Q: The target is a phage tail assembly chaperone-like domain-containing protein from Microvirgula aerodenitrificans: MFYGTCDDDADTDIPGVLGVLTAEEHASAEVAEMEARDAAAARVVRMQRDALIAATDYLLMPDYPIGAEGLAAVRAYRQALRDVPLQAGFPQAIDWPMSPIITE

The starting binder is a nanobody, numbered sequentially along its chain: QVQLQESGGGLVQPGGSLRLSCAASGDISSFAATGWYRQSPGKQRELVATILSDGRAYHVYSVKGRFTISRENAKNAWYLQMNSLKPEDTGVYYCHALYFLGRQSWGQGTQVTVSS

Predicted starting complex, target first:
Amino acid sequence: MFYGTCDDDADTDIPGVLGVLTAEEHASAEVAEMEARDAAAARVVRMQRDALIAATDYLLMPDYPIGAEGLAAVRAYRQALRDVPLQAGFPQAIDWPMSPIITE
Amino acid sequence: QVQLQESGGGLVQPGGSLRLSCAASGDISSFAATGWYRQSPGKQRELVATILSDGRAYHVYSVKGRFTISRENAKNAWYLQMNSLKPEDTGVYYCHALYFLGRQSWGQGTQVTVSS
Repeated sequence: MFYGTCDDDADTDIPGVLGVLTAEEHASAEVAEMEARDAAAARVVRMQRDALIAATDYLLMPDYPIGAEGLAAVRAYRQALRDVPLQAGFPQAIDWPMSPIITE
Repeated sequence: QVQLQESGGGLVQPGGSLRLSCAASGDISSFAATGWYRQSPGKQRELVATILSDGRAYHVYSVKGRFTISRENAKNAWYLQMNSLKPEDTGVYYCHALYFLGRQSWGQGTQVTVSS
């Protein structure tokens, strides 16, 4: 969050002198707050993604009977999860990949 | 199919408190993460708080110290305690669940209005 300092206070005609931010200072503060919210949301999305990846770890155990096609599907799903941060909606609107192990 | 229903929204004065509840129609042990999002007029829906199945809770900075998420697996529910409410908190609040299998579910939303 950016609070207004009166960068143009060398001039006597500025609104910032009265404790209110100029239009440019308001716009900068809004951008900074949006970036902070997005950073917090991104951290949460990565924690959620990591939990989903971890839930598939047992399928990769050497003696788990998943087969070659099943293994390929699980690896593709895990890769789609790793790619979640590349989605256009990241971090606020996520299209979560569907697990190849589907309950109807 | 688990369905989610919010309750507890309403009109409150600045500085007041509300407690939102999300009730799931079934067992929530299949949820990797449960949380709350909100949408203010003219803005995109944004994350407010989430709680993972292992109990770790996270709140976005703008609500930290004022809002608290909690989860009761035995009641198939999670909650958002909202204290010190500000007009900026006005919006539609949605409960959200992320399944371990990668699906997600949304509630229909409950209106929270903070106004004198």

Which part of the target matters here?

A: The site combines a helical surface, including Val44, Met47, Gln48, Leu52 and Ala55, with loop residues from Gln92 to Glu104. All structures and binding outcomes here come from computation, not measurement. The starting nanobody, our current lead, cannot be placed reliably on the target, so its contacts are unknown.

Q: What happens with the binder changes Leu52Gly in CDR2 and Gln104Thr in CDR3?

A: The design ranks worse and its position stays uncertain. Glycine removes a hydrophobic side chain and threonine shortens a polar one, but their effects cannot be separated.

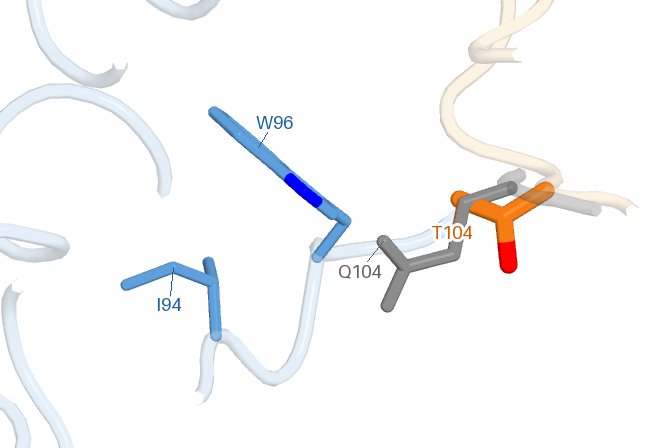
Gln104Thr with target Ile94 and Trp96, showing the old side chain in gray, the new in orange and target residues in blue. Here and below, any dashes link polar atoms that lie close in one sampled model; only those that persist from model to model count as bonds in the text.

Q: What about Leu98Pro in CDR3?

A: Computed binding goes down, with no dependable pose. Proline restricts the backbone and lacks an amide hydrogen, which might disturb the base of the loop.

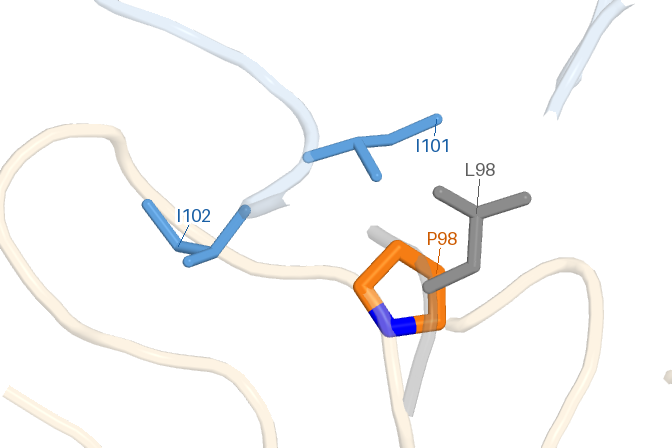
Leu98Pro with target Ile101 and Ile102, the old binder superimposed on the new pose.

Q: And Ala33Leu in CDR1 with Ala57Thr in CDR2?

A: The pair is predicted to bind worse. Both add bulk, but without a settled pose there is no evidence of where it interferes.

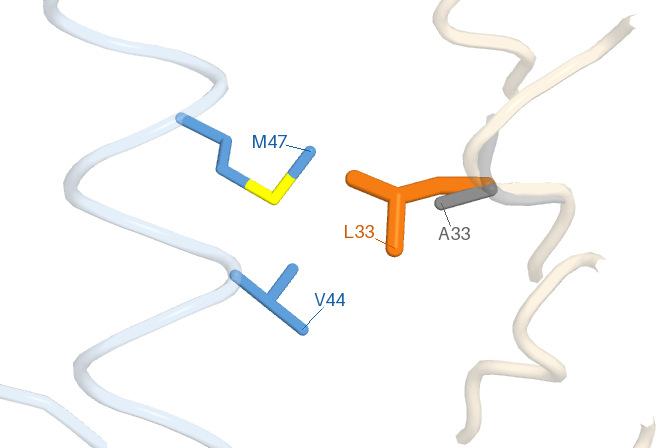
Ala33Leu with target Val44 and Met47, the old binder superimposed on the new pose.

Q: How does Phe100Leu in CDR3 fare?

A: The modelled interaction gets weaker, and placement remains unclear. Leucine is still hydrophobic, so the size or flat shape of the ring may matter.

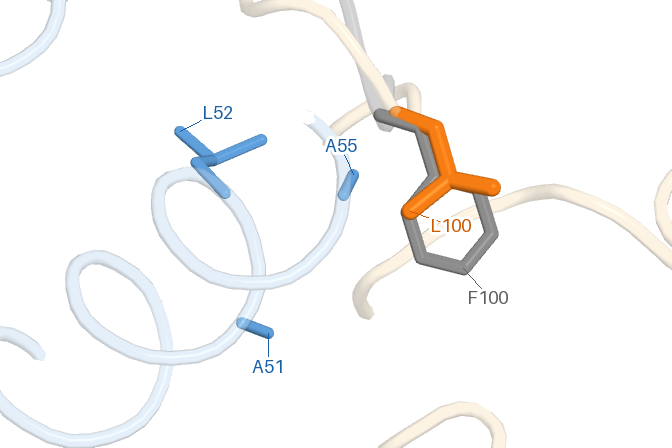
Phe100Leu with target Ala51, Leu52 and Ala55.

Q: What does Gln104Leu do?

A: It ranks worse, again without a trustworthy pose. Like threonine, leucine lacks glutamine's side-chain amide, a possible hydrogen-bonding group.

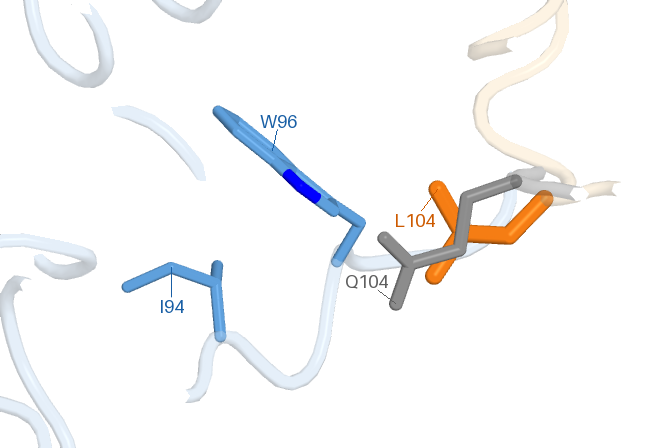
Gln104Leu with target Ile94 and Trp96.

Q: What about Leu98Asn?

A: Computed binding goes down. No contacts can be assigned, but asparagine is similar in size and polar, hinting that leucine's hydrophobic character is useful.

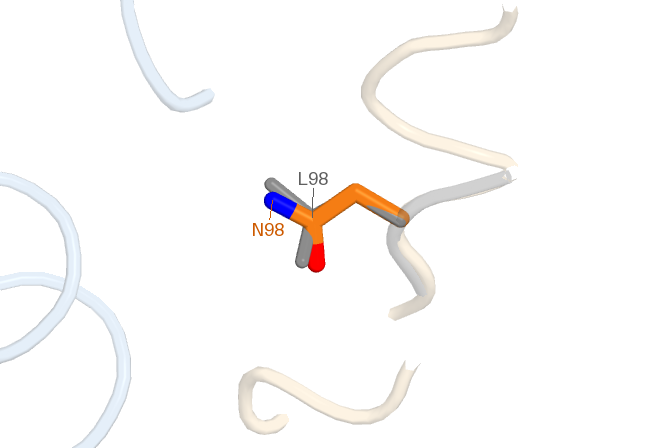
Leu98Asn, the old binder superimposed on the new pose, with no target residue near enough to draw.

Q: And Leu98Asn together with Arg103Ser, also in CDR3?

A: This design is predicted to bind worse than the current lead, and its pose is unresolved. Leu98Asn already ranks worse alone, so the effect of removing the positive charge is unclear.

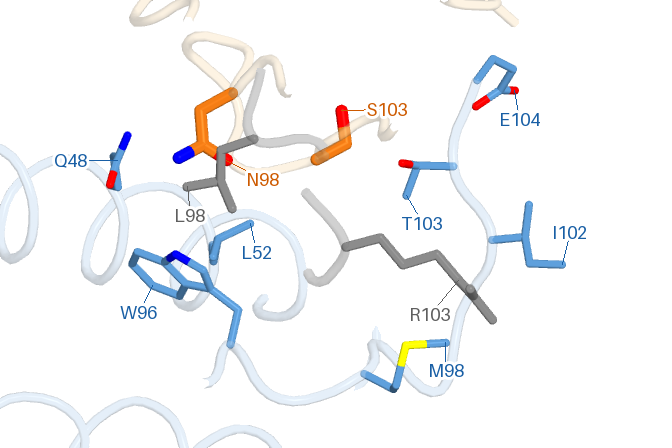
Leu98Asn and Arg103Ser with target Gln48, Leu52, Trp96, Met98, Ile102, Thr103 and Glu104.

Q: What comes of Gly102Arg in CDR3?

A: The modelled interaction gets weaker, with no reliable placement. The loop may need glycine's flexibility or have little room for a long, charged side chain.

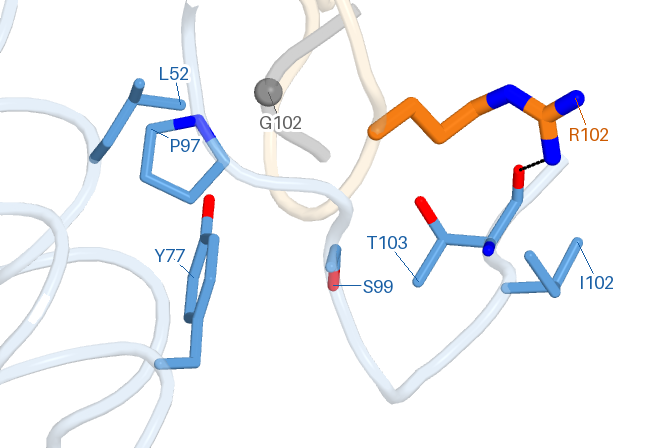
Gly102Arg with target Leu52, Tyr77, Pro97, Ser99, Ile102 and Thr103.

Q: How about Thr50Met in CDR2?

A: It ranks about the same and the pose stays uncertain. The longer, more hydrophobic side chain offers no evident advantage, so the starting sequence remains the current lead.

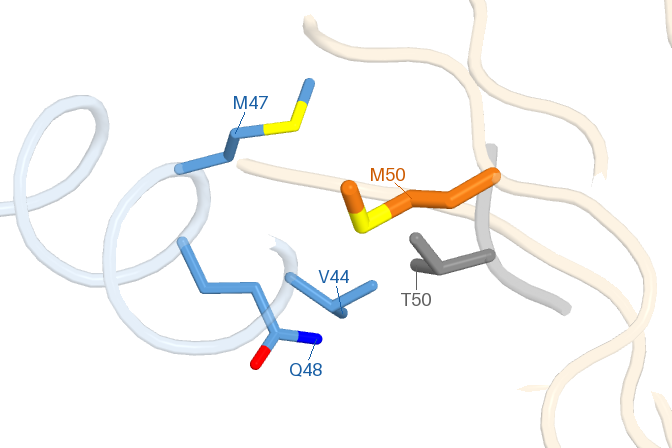
Thr50Met with target Val44, Met47 and Gln48.

Q: What happens with Ser30Arg and Ala33Ser, both in CDR1?

A: Computed binding goes up sharply, and this design becomes the current lead, with a well-defined pose. Binder Ser33 lies against target Gln48 and hydrogen-bonds to it, while Arg30 makes no consistent target contact in this design. A small hydroxyl suits a glutamine's amide and may help fix the orientation, but neither change appears alone, so the credit belongs to the pair.

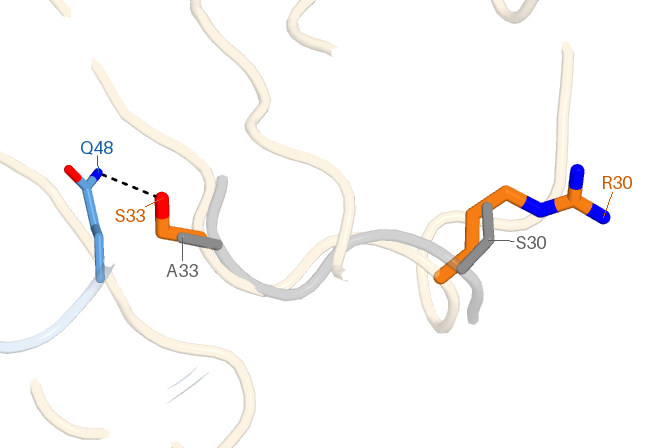
Ala33Ser and Ser30Arg with target Gln48.

Q: Binder Phe100 now rests against target Ala55. What does Phe100His do?

A: The design ranks worse. Histidine only grazes target Leu52, Ala55 and Tyr77. Together with the earlier leucine result, this suggests that a large, nonpolar ring covers this patch best.

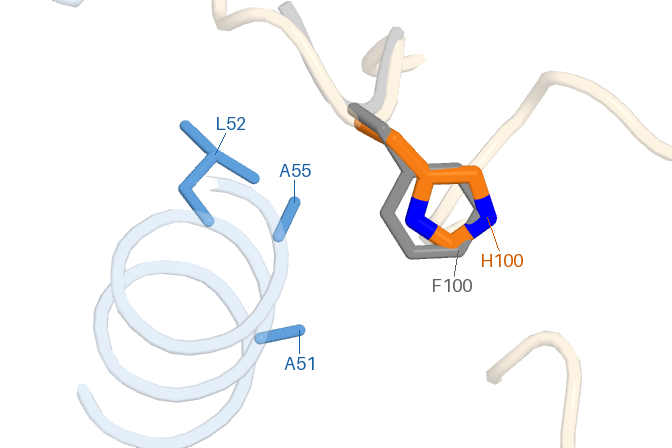
Phe100His with target Ala51, Leu52 and Ala55.

Q: Binder Tyr99 in CDR3 just brushes target Leu52. What about Tyr99Ser?

A: It is predicted to bind better and becomes the current lead. Serine has the same marginal contact with target Leu52, so the contacts do not explain the gain.

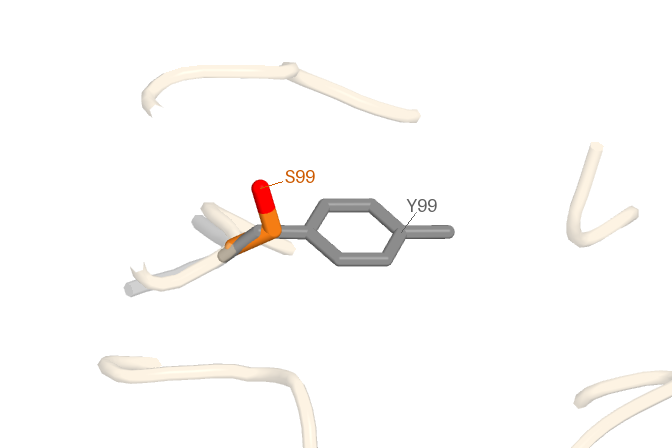
Tyr99Ser, with no target residue near enough to draw.

Q: The binder's own Leu52 sits against target Met47. How does Leu52Phe fare?

A: The modelled interaction gets stronger, and the current lead takes on this change too. Phenylalanine keeps target Met47 and also reaches Val44 and Gln48, although binder Ser33 loses its close packing with Gln48. The broad ring probably covers more of this largely hydrophobic helix face.

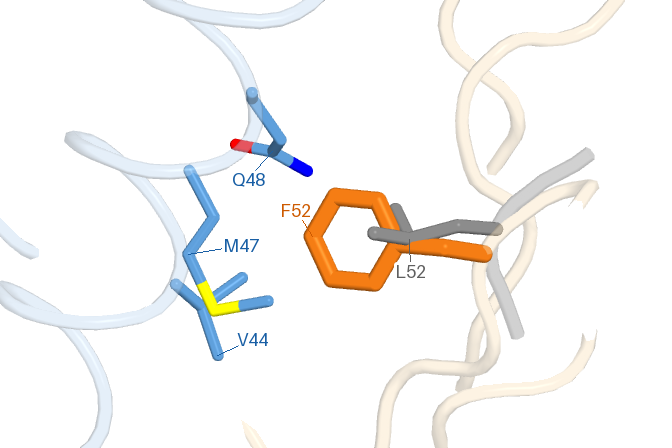
Leu52Phe with target Val44, Met47 and Gln48.

Q: In CDR2, binder Thr50 touches target Val44, and Tyr58 touches Val44 and Met47. What do Thr50Val and Tyr58Phe do together?

A: Computed binding is essentially unchanged, and the current lead stays. Both new residues keep the same partners. Each loses a hydroxyl while roughly preserving its shape, which suggests these positions mainly supply nonpolar contact.

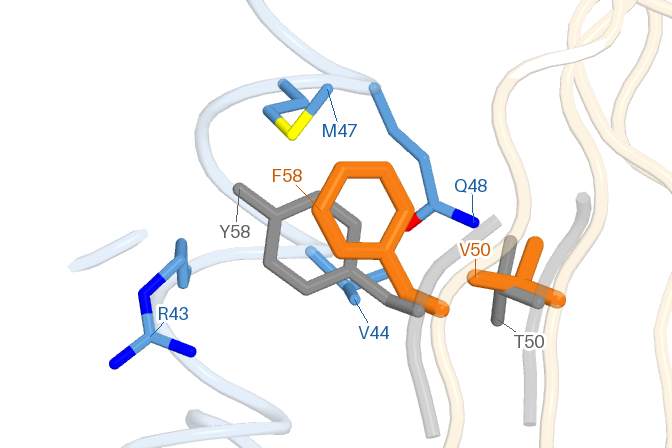
Tyr58Phe and Thr50Val with target Arg43, Val44, Met47 and Gln48.

Q: Binder Phe52 covers target Val44, Met47 and Gln48, while Gly102 lightly touches target Leu52, Tyr77, Trp96, Pro97 and Met98. What about Phe52Met with Gly102Ile?

A: The design ranks far worse. Methionine keeps target Met47 and Gln48 but loses Val44, and isoleucine makes no lasting target contact. Binder Tyr58 trades target Met47 for Ala40. Binder Leu101 moves against target Ile101, losing its packing and backbone hydrogen bond with target Ser99.

A branched side chain may displace CDR3 from where glycine lets it lie, consistent with the Gly102Arg result. Losing the ring at 52 could also contribute, and this design cannot separate the two.

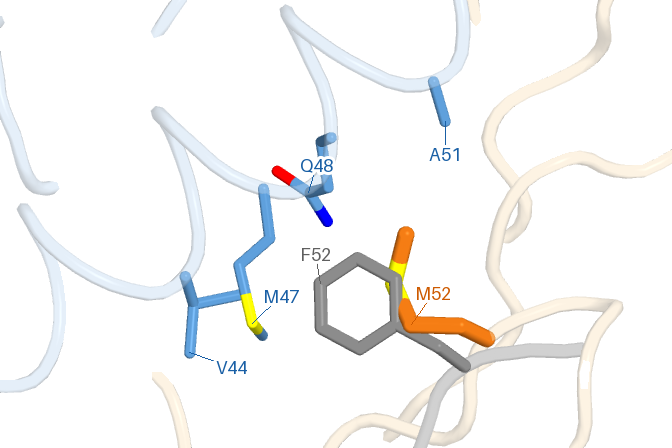
Phe52Met with target Val44, Met47, Gln48 and Ala51.

Q: Binder Leu98 nestles against target Gln48, Leu52 and Trp96. What does Leu98Phe do?

A: It is predicted to bind worse. Phenylalanine keeps those partners, but binder Leu47, in the framework, loses its contact with target Ala41 and its backbone hydrogen bond to Gln92. Binder Leu101 also loses its backbone hydrogen bond to target Ser99. The larger ring may shift the nanobody away from these anchors. Given the proline and asparagine results, leucine seems to offer a suitable mix of size, shape and hydrophobicity.

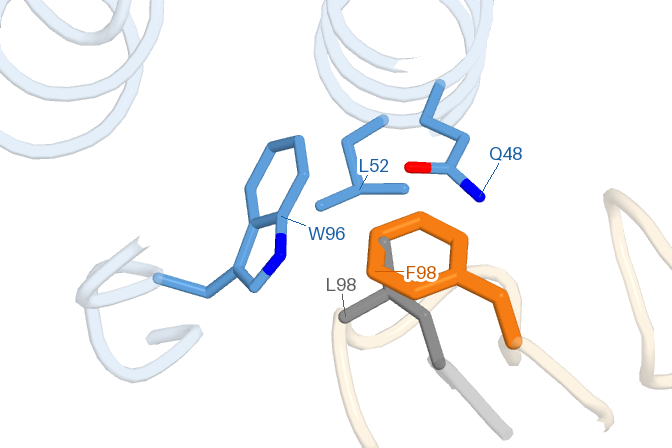
Leu98Phe with target Gln48, Leu52 and Trp96.

Q: Which design is best overall?

A: The one carrying Ser30Arg, Ala33Ser, Leu52Phe and Tyr99Ser, which ranks far better than the start and has a confidently predicted interface: QVQLQESGGGLVQPGGSLRLSCAASGDISRFASTGWYRQSPGKQRELVATIFSDGRAYHVYSVKGRFTISRENAKNAWYLQMNSLKPEDTGVYYCHALSFLGRQSWGQGTQVTVSS

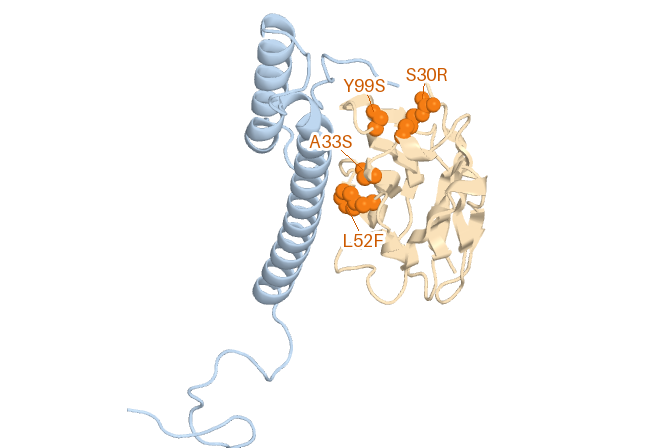
The final complex, with the target pale blue, the binder pale orange and the side chains that differ from the start, Arg30, Ser33, Phe52 and Ser99, as orange spheres.

Q: What does this target want from a binder?

A: The predictions favor hydrophobic cover on the helical surface. Binder Phe52 spans target Val44, Met47 and Gln48, supported by Tyr58 and Thr50, where phenylalanine and valine are tolerated together. A medium-sized leucine at binder position 98 fits against target Gln48, Leu52 and Trp96, and a phenyl ring at 100 covers target Ala55.

Polar anchors surround this core. Binder Ser33 hydrogen-bonds to target Gln48, and binder Gln104 hydrogen-bonds to the backbone of target Ile94 while lying against Trp96. Binder Leu101 pairs backbones with target Ser99. In the final design, binder Arg30 and Arg103 both form salt bridges with target Glu104. The framework takes part too, with Glu46 forming a salt bridge to target Arg37 and Leu47 contacting target Ala41, Val44 and Gln92, though neither position is varied.

The predictions also favor keeping glycine at binder position 102 and using serine over tyrosine at 99. They argue against proline, asparagine or phenylalanine at 98, leucine or histidine at 100, and leucine at 104. Added bulk looks useful where it covers more of the helix, and risky in CDR3, where it may pull the binder off its backbone hydrogen bonds.